# Side-chain substitutions in a minibinder against a tRNA methyltransferase

The starting design is a helical minibinder of 66 residues, modelled against strands and loops of the tRNA (guanine-N(7)-)-methyltransferase of *Marinobacter nauticus*.

Target sequence: MTDQNETQDTNPVTTRRGVRSFVLRQGRMTEGQKKAFDRNWAKYGLSRDNGMIDPREVFGRDNMLNLEIGFGMGKSLADMAEAAPEQDFIGVEVHLPGVGALLKEVESRGLENVRVYSIDANDVIDLCLPDACLDRVMVFFPDPWHKKKHHKRRLIQPEFVQRIRHKLRVGGILHLATDWENYAEHMLEVMSASEGFANTQEQGGYSPKPDDRPITKFEKRGESLGHGVWDLLFYRTN

Starting design: MNADLSPEEERRLQRILSVFATSFPSRFTPEKLAELQKQAEQAIKENPDEASLVRALRRIVLRIAR

Folding the sequences together gives this model.
Amino acid sequence: MTDQNETQDTNPVTTRRGVRSFVLRQGRMTEGQKKAFDRNWAKYGLSRDNGMIDPREVFGRDNMLNLEIGFGMGKSLADMAEAAPEQDFIGVEVHLPGVGALLKEVESRGLENVRVYSIDANDVIDLCLPDACLDRVMVFFPDPWHKKKHHKRRLIQPEFVQRIRHKLRVGGILHLATDWENYAEHMLEVMSASEGFANTQEQGGYSPKPDDRPITKFEKRGESLGHGVWDLLFYRTN
Amino acid sequence: MNADLSPEEERRLQRILSVFATSFPSRFTPEKLAELQKQAEQAIKENPDEASLVRALRRIVLRIAR
Repeated sequence: MTDQNETQDTNPVTTRRGVRSFVLRQGRMTEGQKKAFDRNWAKYGLSRDNGMIDPREVFGRDNMLNLEIGFGMGKSLADMAEAAPEQDFIGVEVHLPGVGALLKEVESRGLENVRVYSIDANDVIDLCLPDACLDRVMVFFPDPWHKKKHHKRRLIQPEFVQRIRHKLRVGGILHLATDWENYAEHMLEVMSASEGFANTQEQGGYSPKPDDRPITKFEKRGESLGHGVWDLLFYRTN
Repeated sequence: MNADLSPEEERRLQRILSVFATSFPSRFTPEKLAELQKQAEQAIKENPDEASLVRALRRIVLRIAR
């Protein structure tokens, strides 16, 4: 077993080499996820080939626009979109089972306010979204890369945050959540030093969980050791 | 008369308020929501600059949420 995964520490999304191969990614979906994907991609899917989108045209309205990066299996994104039908949501995920699971959920719930990118989040941010088009960006439970030697792989870094800043409207929110304390400390340090962001908490520090972030199974079961999850909410000032 | 805002200004105001409101637990009684709306309408008239408007609206939301 070679330790080739450690050579991919420049961008957490790019360390998923098989993700860009659509055929290999499809090989991991359940039959139901694959059918949901095939049935629903034309309606809900967004492609890099579409270039820079106009969200008003994509959704047919100009409402609060949310981006979730790394939505995993999509339950949280679907829950938020269902709870806020007046808001619009774009999800980004490279893990095909997660994309398939989300598409199954949005179809079964009849949601109209969700669209999905199944590509590298850096490509979405850099090539697909107009500046100042987003009202909120959510990054929930990104890989903590808990070993010190892997901290360079963490998604939340000053440069990434500045690229997000340019896609948020002034007043727009970057919402981070993690269940790993060391990463929460890193996130707070990065965000507190980030030009053009201010903490929503007047005293600084972490935020109480916002009502619209769905509570996790672990939070419900009380298995966390005193803290469970750290939420950070910062808004774009300029 | 309180509705002197253009349709575009009204959409922008509601969008900013929506964003701030999603960041807080349910803290607003109907009375507080009415007060928030009234003060926010005044803030957009007083703050033509986007950054100053965002600052003003944030202060209003925090004050009313207490």

On the binder's first helix, R15 forms salt bridges with target D62 and D135, while V19 rests against target M64, D135 and I173. On its third helix, V54 meets target V170, G171 and Y235, and R58 hydrogen-bonds to the backbone of target T200. All structures and binding changes come from a prediction model's assessment of each interface, not from measurement. Each candidate is made from, and compared with, the best design so far, called the working design.

## 1. Positions 23 and 58

The first candidate changes S to V at position 23 and R to N at position 58. The serine, on the first helix, only grazes target I173, P210 and L233; the arginine lies against target T200 and Y235. Predicted binding is stronger, and both substitutions are kept. V23 settles onto target I173 and L233, while N58 preserves the arginine's contacts. Added hydrophobic packing is a plausible cause, although neither change is tested alone.

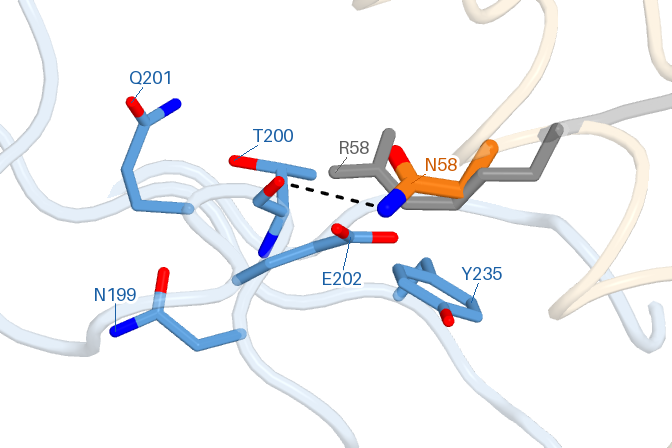
R to N at position 58 near target T200 and Y235, with the old side chain gray, the new one orange and target residues blue. The close-ups each come from a single predicted structure, whose polar contacts are dashed; the text counts only contacts that most of the models share.

## 2. Position 20

The substitution is F to H at position 20, where the first helix presents a phenyl ring to target I173 and Y235. Predicted affinity is essentially unchanged, so the working design stands. Histidine only brushes target I173, and binder R15 loses its salt bridge to target D135. A new hydrogen bond from binder R12 to the backbone of target V170 may compensate.

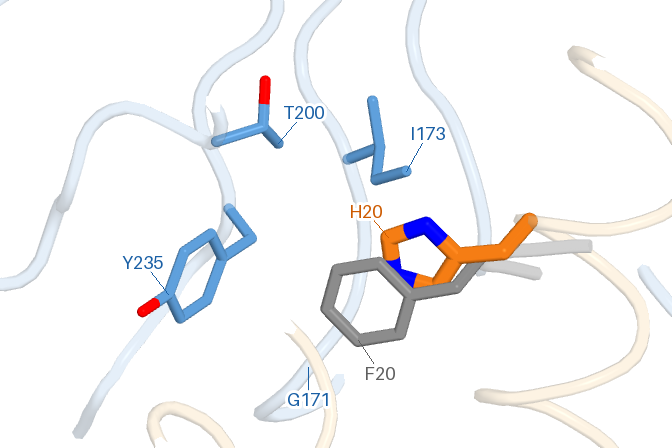
F to H at position 20, beside target I173 and Y235.

## 3. Positions 20 and 51

F to H at position 20 returns, now with A to S at position 51, a third-helix site in faint contact with target T237 and N238. The modelled interface improves, and this becomes the working design. H20 rests on target I173, and binder R15 regains a hydrogen bond to the backbone of target N63. Comparison with candidate 2 points to the serine, at least alongside H20, but its still marginal contacts do not explain the gain.

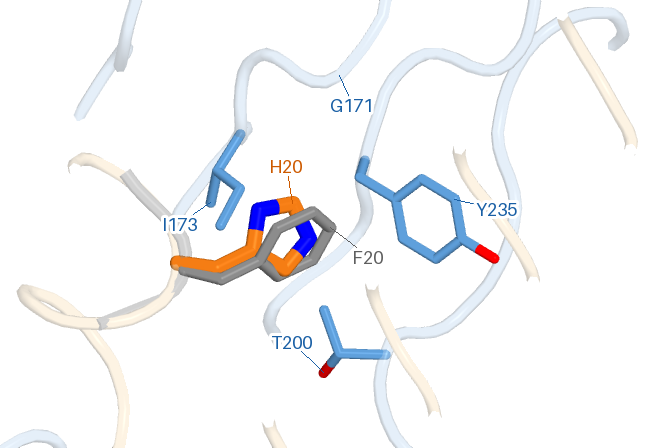
F to H at position 20, with target G171, I173, T200 and Y235.

## 4. Position 54

Changing V to A at position 54 shortens a side chain nestled among target V170, G171, Y235 and T237. Predicted binding is weaker, and valine stays. Of those partners, alanine reaches only Y235, suggesting that valine's branches fill useful space.

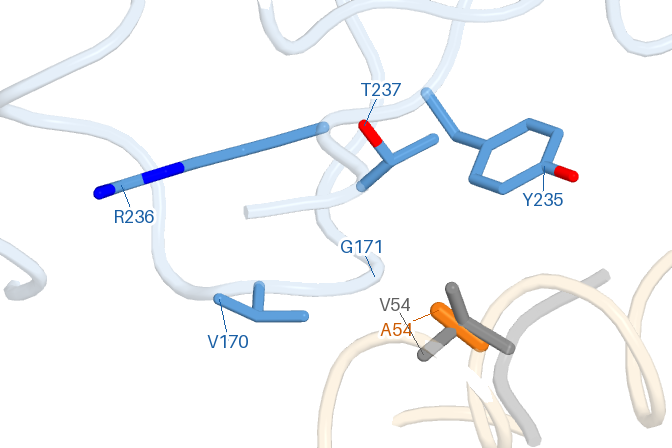
V to A at position 54, among target V170, G171, Y235 and T237.

## 5. Position 20

Next comes H to Y at position 20, replacing the ring that lies on target I173. The candidate is inferior by the score and is set aside. Tyrosine skims target I173 and Y235, and binder R15 loses its hydrogen bond to target N63. Since phenylalanine is tolerated here, the extra hydroxyl may be hard to accommodate.

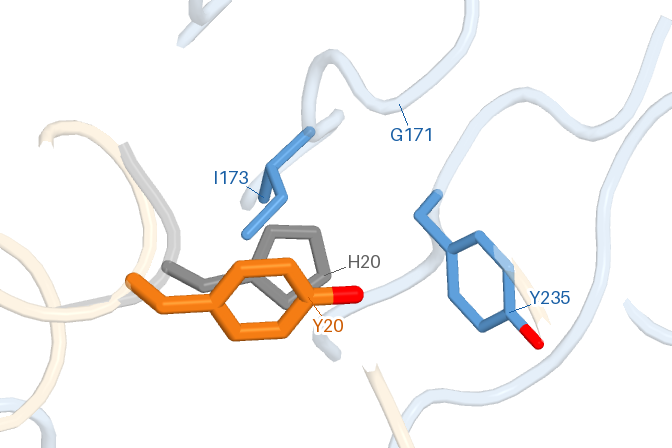
H to Y at position 20, near target G171, I173 and Y235.

## 6. Positions 15 and 58

This candidate pairs R to K at position 15 with N to F at position 58. The arginine bridges target D62 and D135, and the asparagine bonds to the backbone of target T200. Predicted affinity is far lower, and neither change is kept. The model cannot place the binder reliably, so new contacts cannot be read. Lysine's shorter reach or phenylalanine's bulk could be responsible.

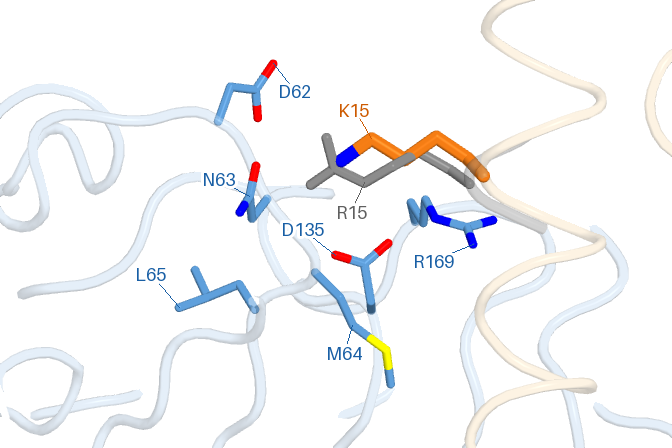
R to K at position 15, near target D62, N63 and D135.

## 7. Positions 25 and 59

Here P to W at position 25 accompanies R to H at position 59. The loop proline lightly touches target D211, while the third-helix arginine forms a salt bridge with target E202. Predicted binding is about the same, leaving the working design in place. W25 makes a backbone hydrogen bond with target D211, and H59 hydrogen-bonds to target E202. These may offset the lost salt bridge.

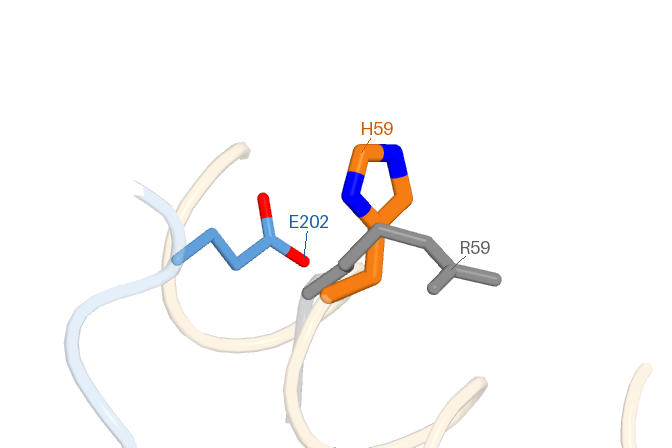
R to H at position 59, beside target E202.

## 8. Positions 15 and 55

R to K at position 15, facing target D62 and D135, is combined with R to Y at position 55, where the third helix meets target Y235 and T237. The modelled interface deteriorates sharply, and the candidate is dropped. No dependable pose emerges. The lysine shared with candidate 6 is suspect, but neither candidate isolates it.

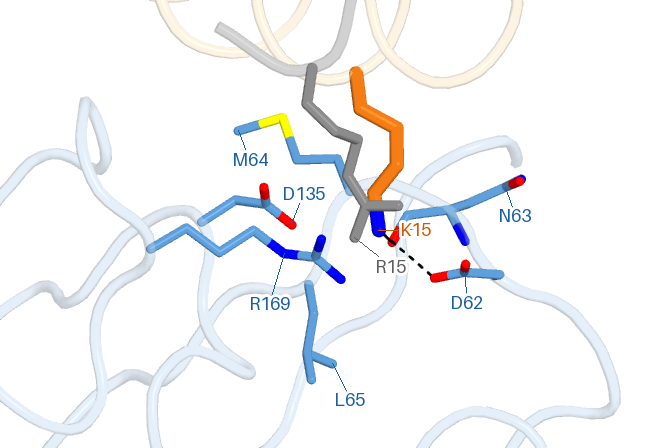
R to K at position 15, with target D62, D135 and R169.

## 9. Positions 19 and 54

The substitutions are V to R at position 19 and V to N at position 54. The first valine contacts target M64, D135 and I173; the second, target V170, G171, Y235 and T237. Predicted binding is much weaker, so both valines remain. The binder's placement is uncertain, possibly because charged or polar groups are costly to bury against these largely nonpolar patches.

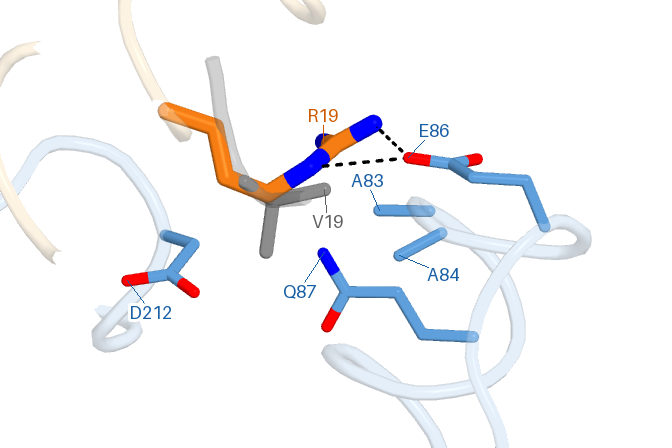
V to R at position 19, with the old binder laid onto the new pose near target A83, E86, Q87 and D212.

## 10. Positions 55 and 62

On the third helix, R to H at position 55 joins L to S at position 62. The arginine leans on target Y235 and T237, the leucine on target E202. Predicted affinity is probably lower, and the pair is not adopted. H55 hydrogen-bonds to target Y235 but loses T237, while binder S62 scarcely reaches target T200. The shorter side chains may cover too little surface.

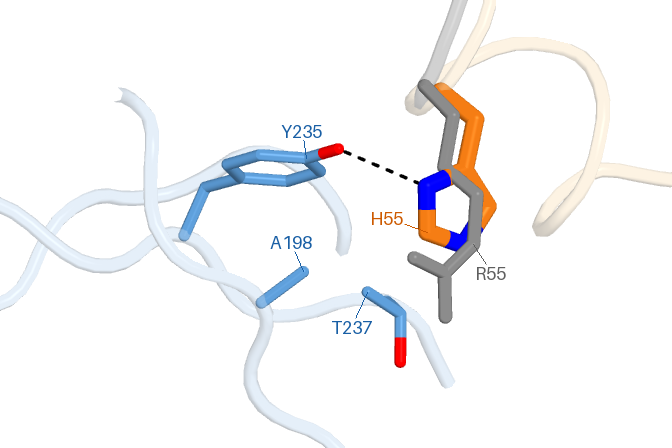
R to H at position 55, near target A198, Y235 and T237.

## 11. Positions 20 and 58

This candidate reverts H to F at position 20, beside target I173, and changes N to L at position 58, beside target T200 and Y235. It is roughly level by the score, and the working design is retained. In a shifted pose, F20 contacts target I173 and Y235, while L58 meets target G171 and Y235 without the bond to T200. A new salt bridge between binder R11 and target D62 may help balance that loss.

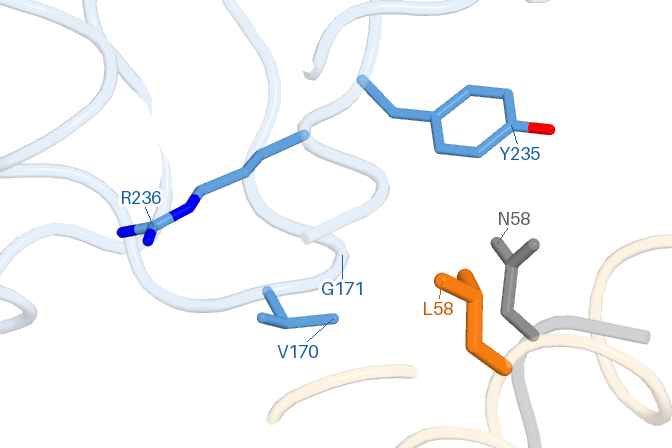
N to L at position 58, with the old binder laid onto the new pose near target G171 and Y235.

## 12. Position 23

V to L at position 23 lengthens a side chain that, in the working design, rests on target L233. Predicted affinity is higher, and leucine is carried forward. It spans target I173, P210 and L233, and its backbone hydrogen-bonds to that of target D211. The longer nonpolar side chain apparently fills this hydrophobic patch more completely.

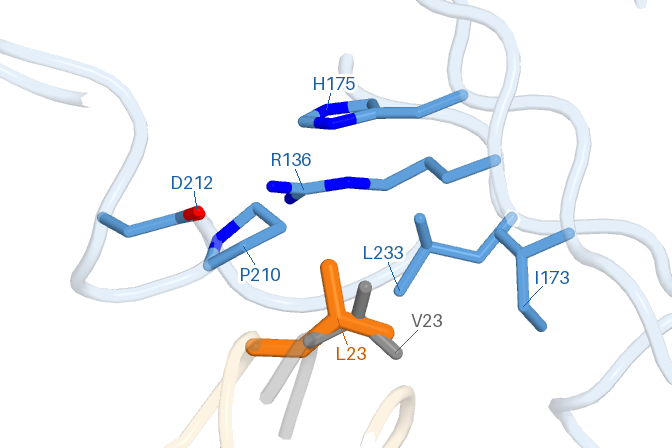
V to L at position 23, among target I173, P210 and L233.

## 13. Positions 20 and 54

H to L at position 20 is tried with V to Y at position 54. The histidine now only grazes target I173, whereas the valine sits against target V170, G171, Y235 and T237. By the score the result is far inferior, and it is discarded. Without a trustworthy pose, crowding by tyrosine is only a conjecture, and leucine may also contribute.

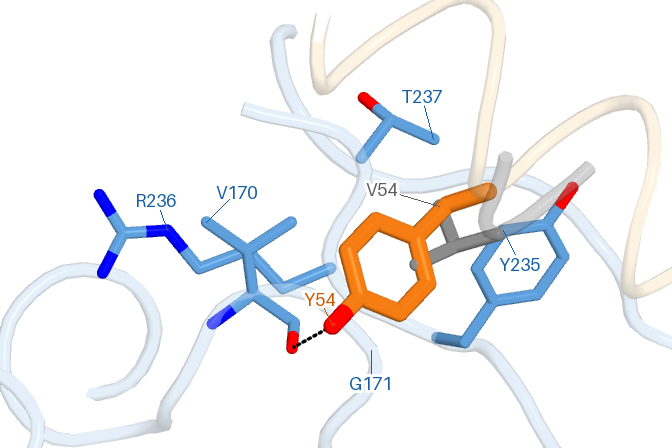
V to Y at position 54, near target V170, G171 and Y235.

## 14. Positions 19 and 22

The first helix receives V to T at position 19 and T to S at position 22. The valine touches target M64, D135 and I173; the outgoing threonine touches target M64 and hydrogen-bonds to Q87. Predicted binding is slightly stronger, and both enter the working design. T19 retains target D135 and I173, and S22 retains M64. Binder H20 now lies on target I173 and Y235 and bonds to the backbone of G171, so the benefit may be indirect.

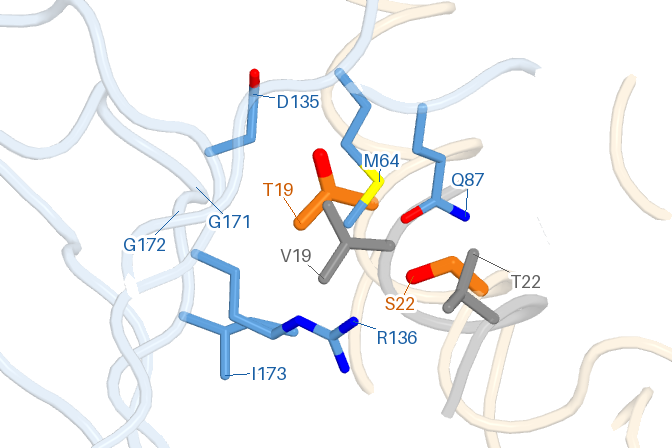
V to T at position 19 and T to S at position 22, near target M64, Q87, D135 and I173.

## 15. Positions 15 and 54

R to K at position 15, opposite target D62 and D135, is paired with V to L at position 54, currently against target G171 and Y235. The modelled interface deteriorates, and neither is retained. K15 keeps both salt bridges, showing that lysine can reach them. L54 exchanges valine's partners for target T237, and neighbouring binder residues lose contacts, suggesting that leucine unsettles the third helix, though its effect is not isolated.

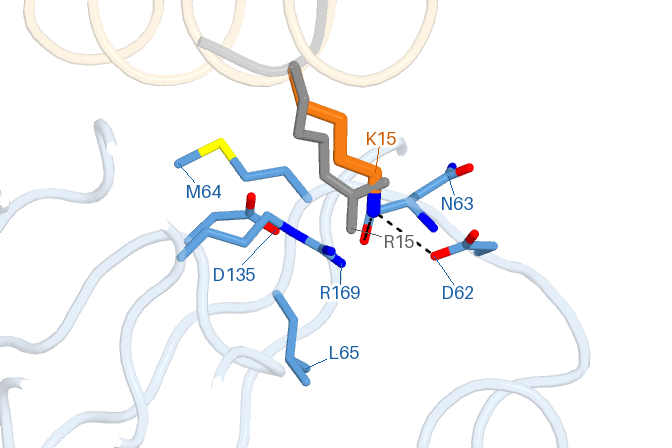
R to K at position 15, beside target D62, N63, D135 and R169.

## 16. Positions 19 and 54

Two rings are introduced, through T to H at position 19 and V to Y at position 54. The threonine contacts target D135 and I173, and the valine target G171 and Y235. Much lower predicted affinity leaves the working design unchanged. The model finds no convincing placement; as in candidate 13, excess bulk is a possible cause.

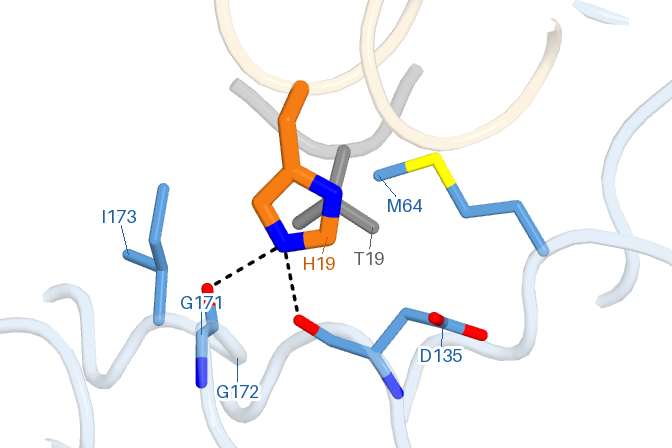
T to H at position 19, near target M64, D135 and I173.

## 17. Positions 25 and 46

P to K at position 25 comes with E to D at position 46. The proline now lies against target D211 and D212, while the second-helix glutamate has no consistent target contact. The candidate is slightly superior by the score and is adopted. K25 makes a backbone hydrogen bond with target D211, binder F24 gains target P210 and L233, and D46 remains unengaged. Removing proline may let the loop settle, but the two contributions cannot be separated.

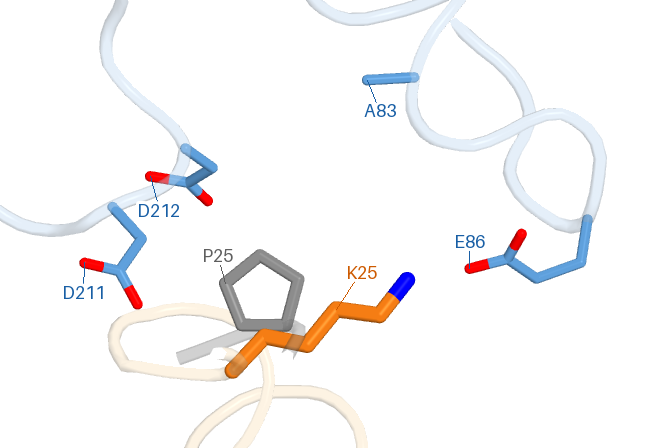
P to K at position 25, near target E86, D211 and D212.

## The resulting design and the target's preferences

Candidate 17 is the best overall, with predicted binding far stronger than at the start and a confidently modelled interface. It carries the new residues T19, H20, S22, L23, K25, D46, S51 and N58.

Final design: MNADLSPEEERRLQRILSTHASLFKSRFTPEKLAELQKQAEQAIKDNPDESSLVRALNRIVLRIAR

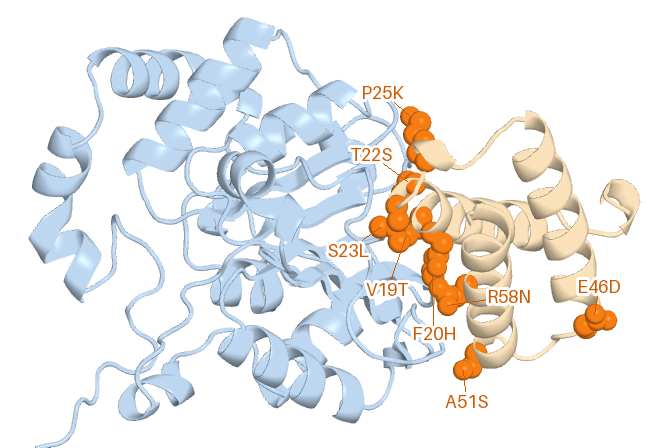
The final complex, with the target pale blue, the binder pale orange and side chains that differ from the start as orange spheres.

On the binder's first helix, the predictions favor leucine at position 23, filling the hydrophobic patch of target I173, P210 and L233, followed by a loop whose backbone can bond to target D211. Arginine is the safer choice at position 15, opposite target D62 and D135, although lysine is never tested alone. Position 19 suits compact valine or threonine, and position 20 accepts histidine or phenylalanine more readily than tyrosine.

On the third helix, they favor valine at position 54, against target V170, G171 and Y235. Alanine appears too small, and every paired substitution placing a larger or polar residue there lowers predicted affinity. Serine at position 51 and asparagine at position 58 supply hydrogen bonds to the target backbone, while arginines at positions 55 and 59 engage target Y235 and E202 respectively. The changes the predictions most consistently discourage are those that replace binder V54 or R15, or put a large side chain at position 19.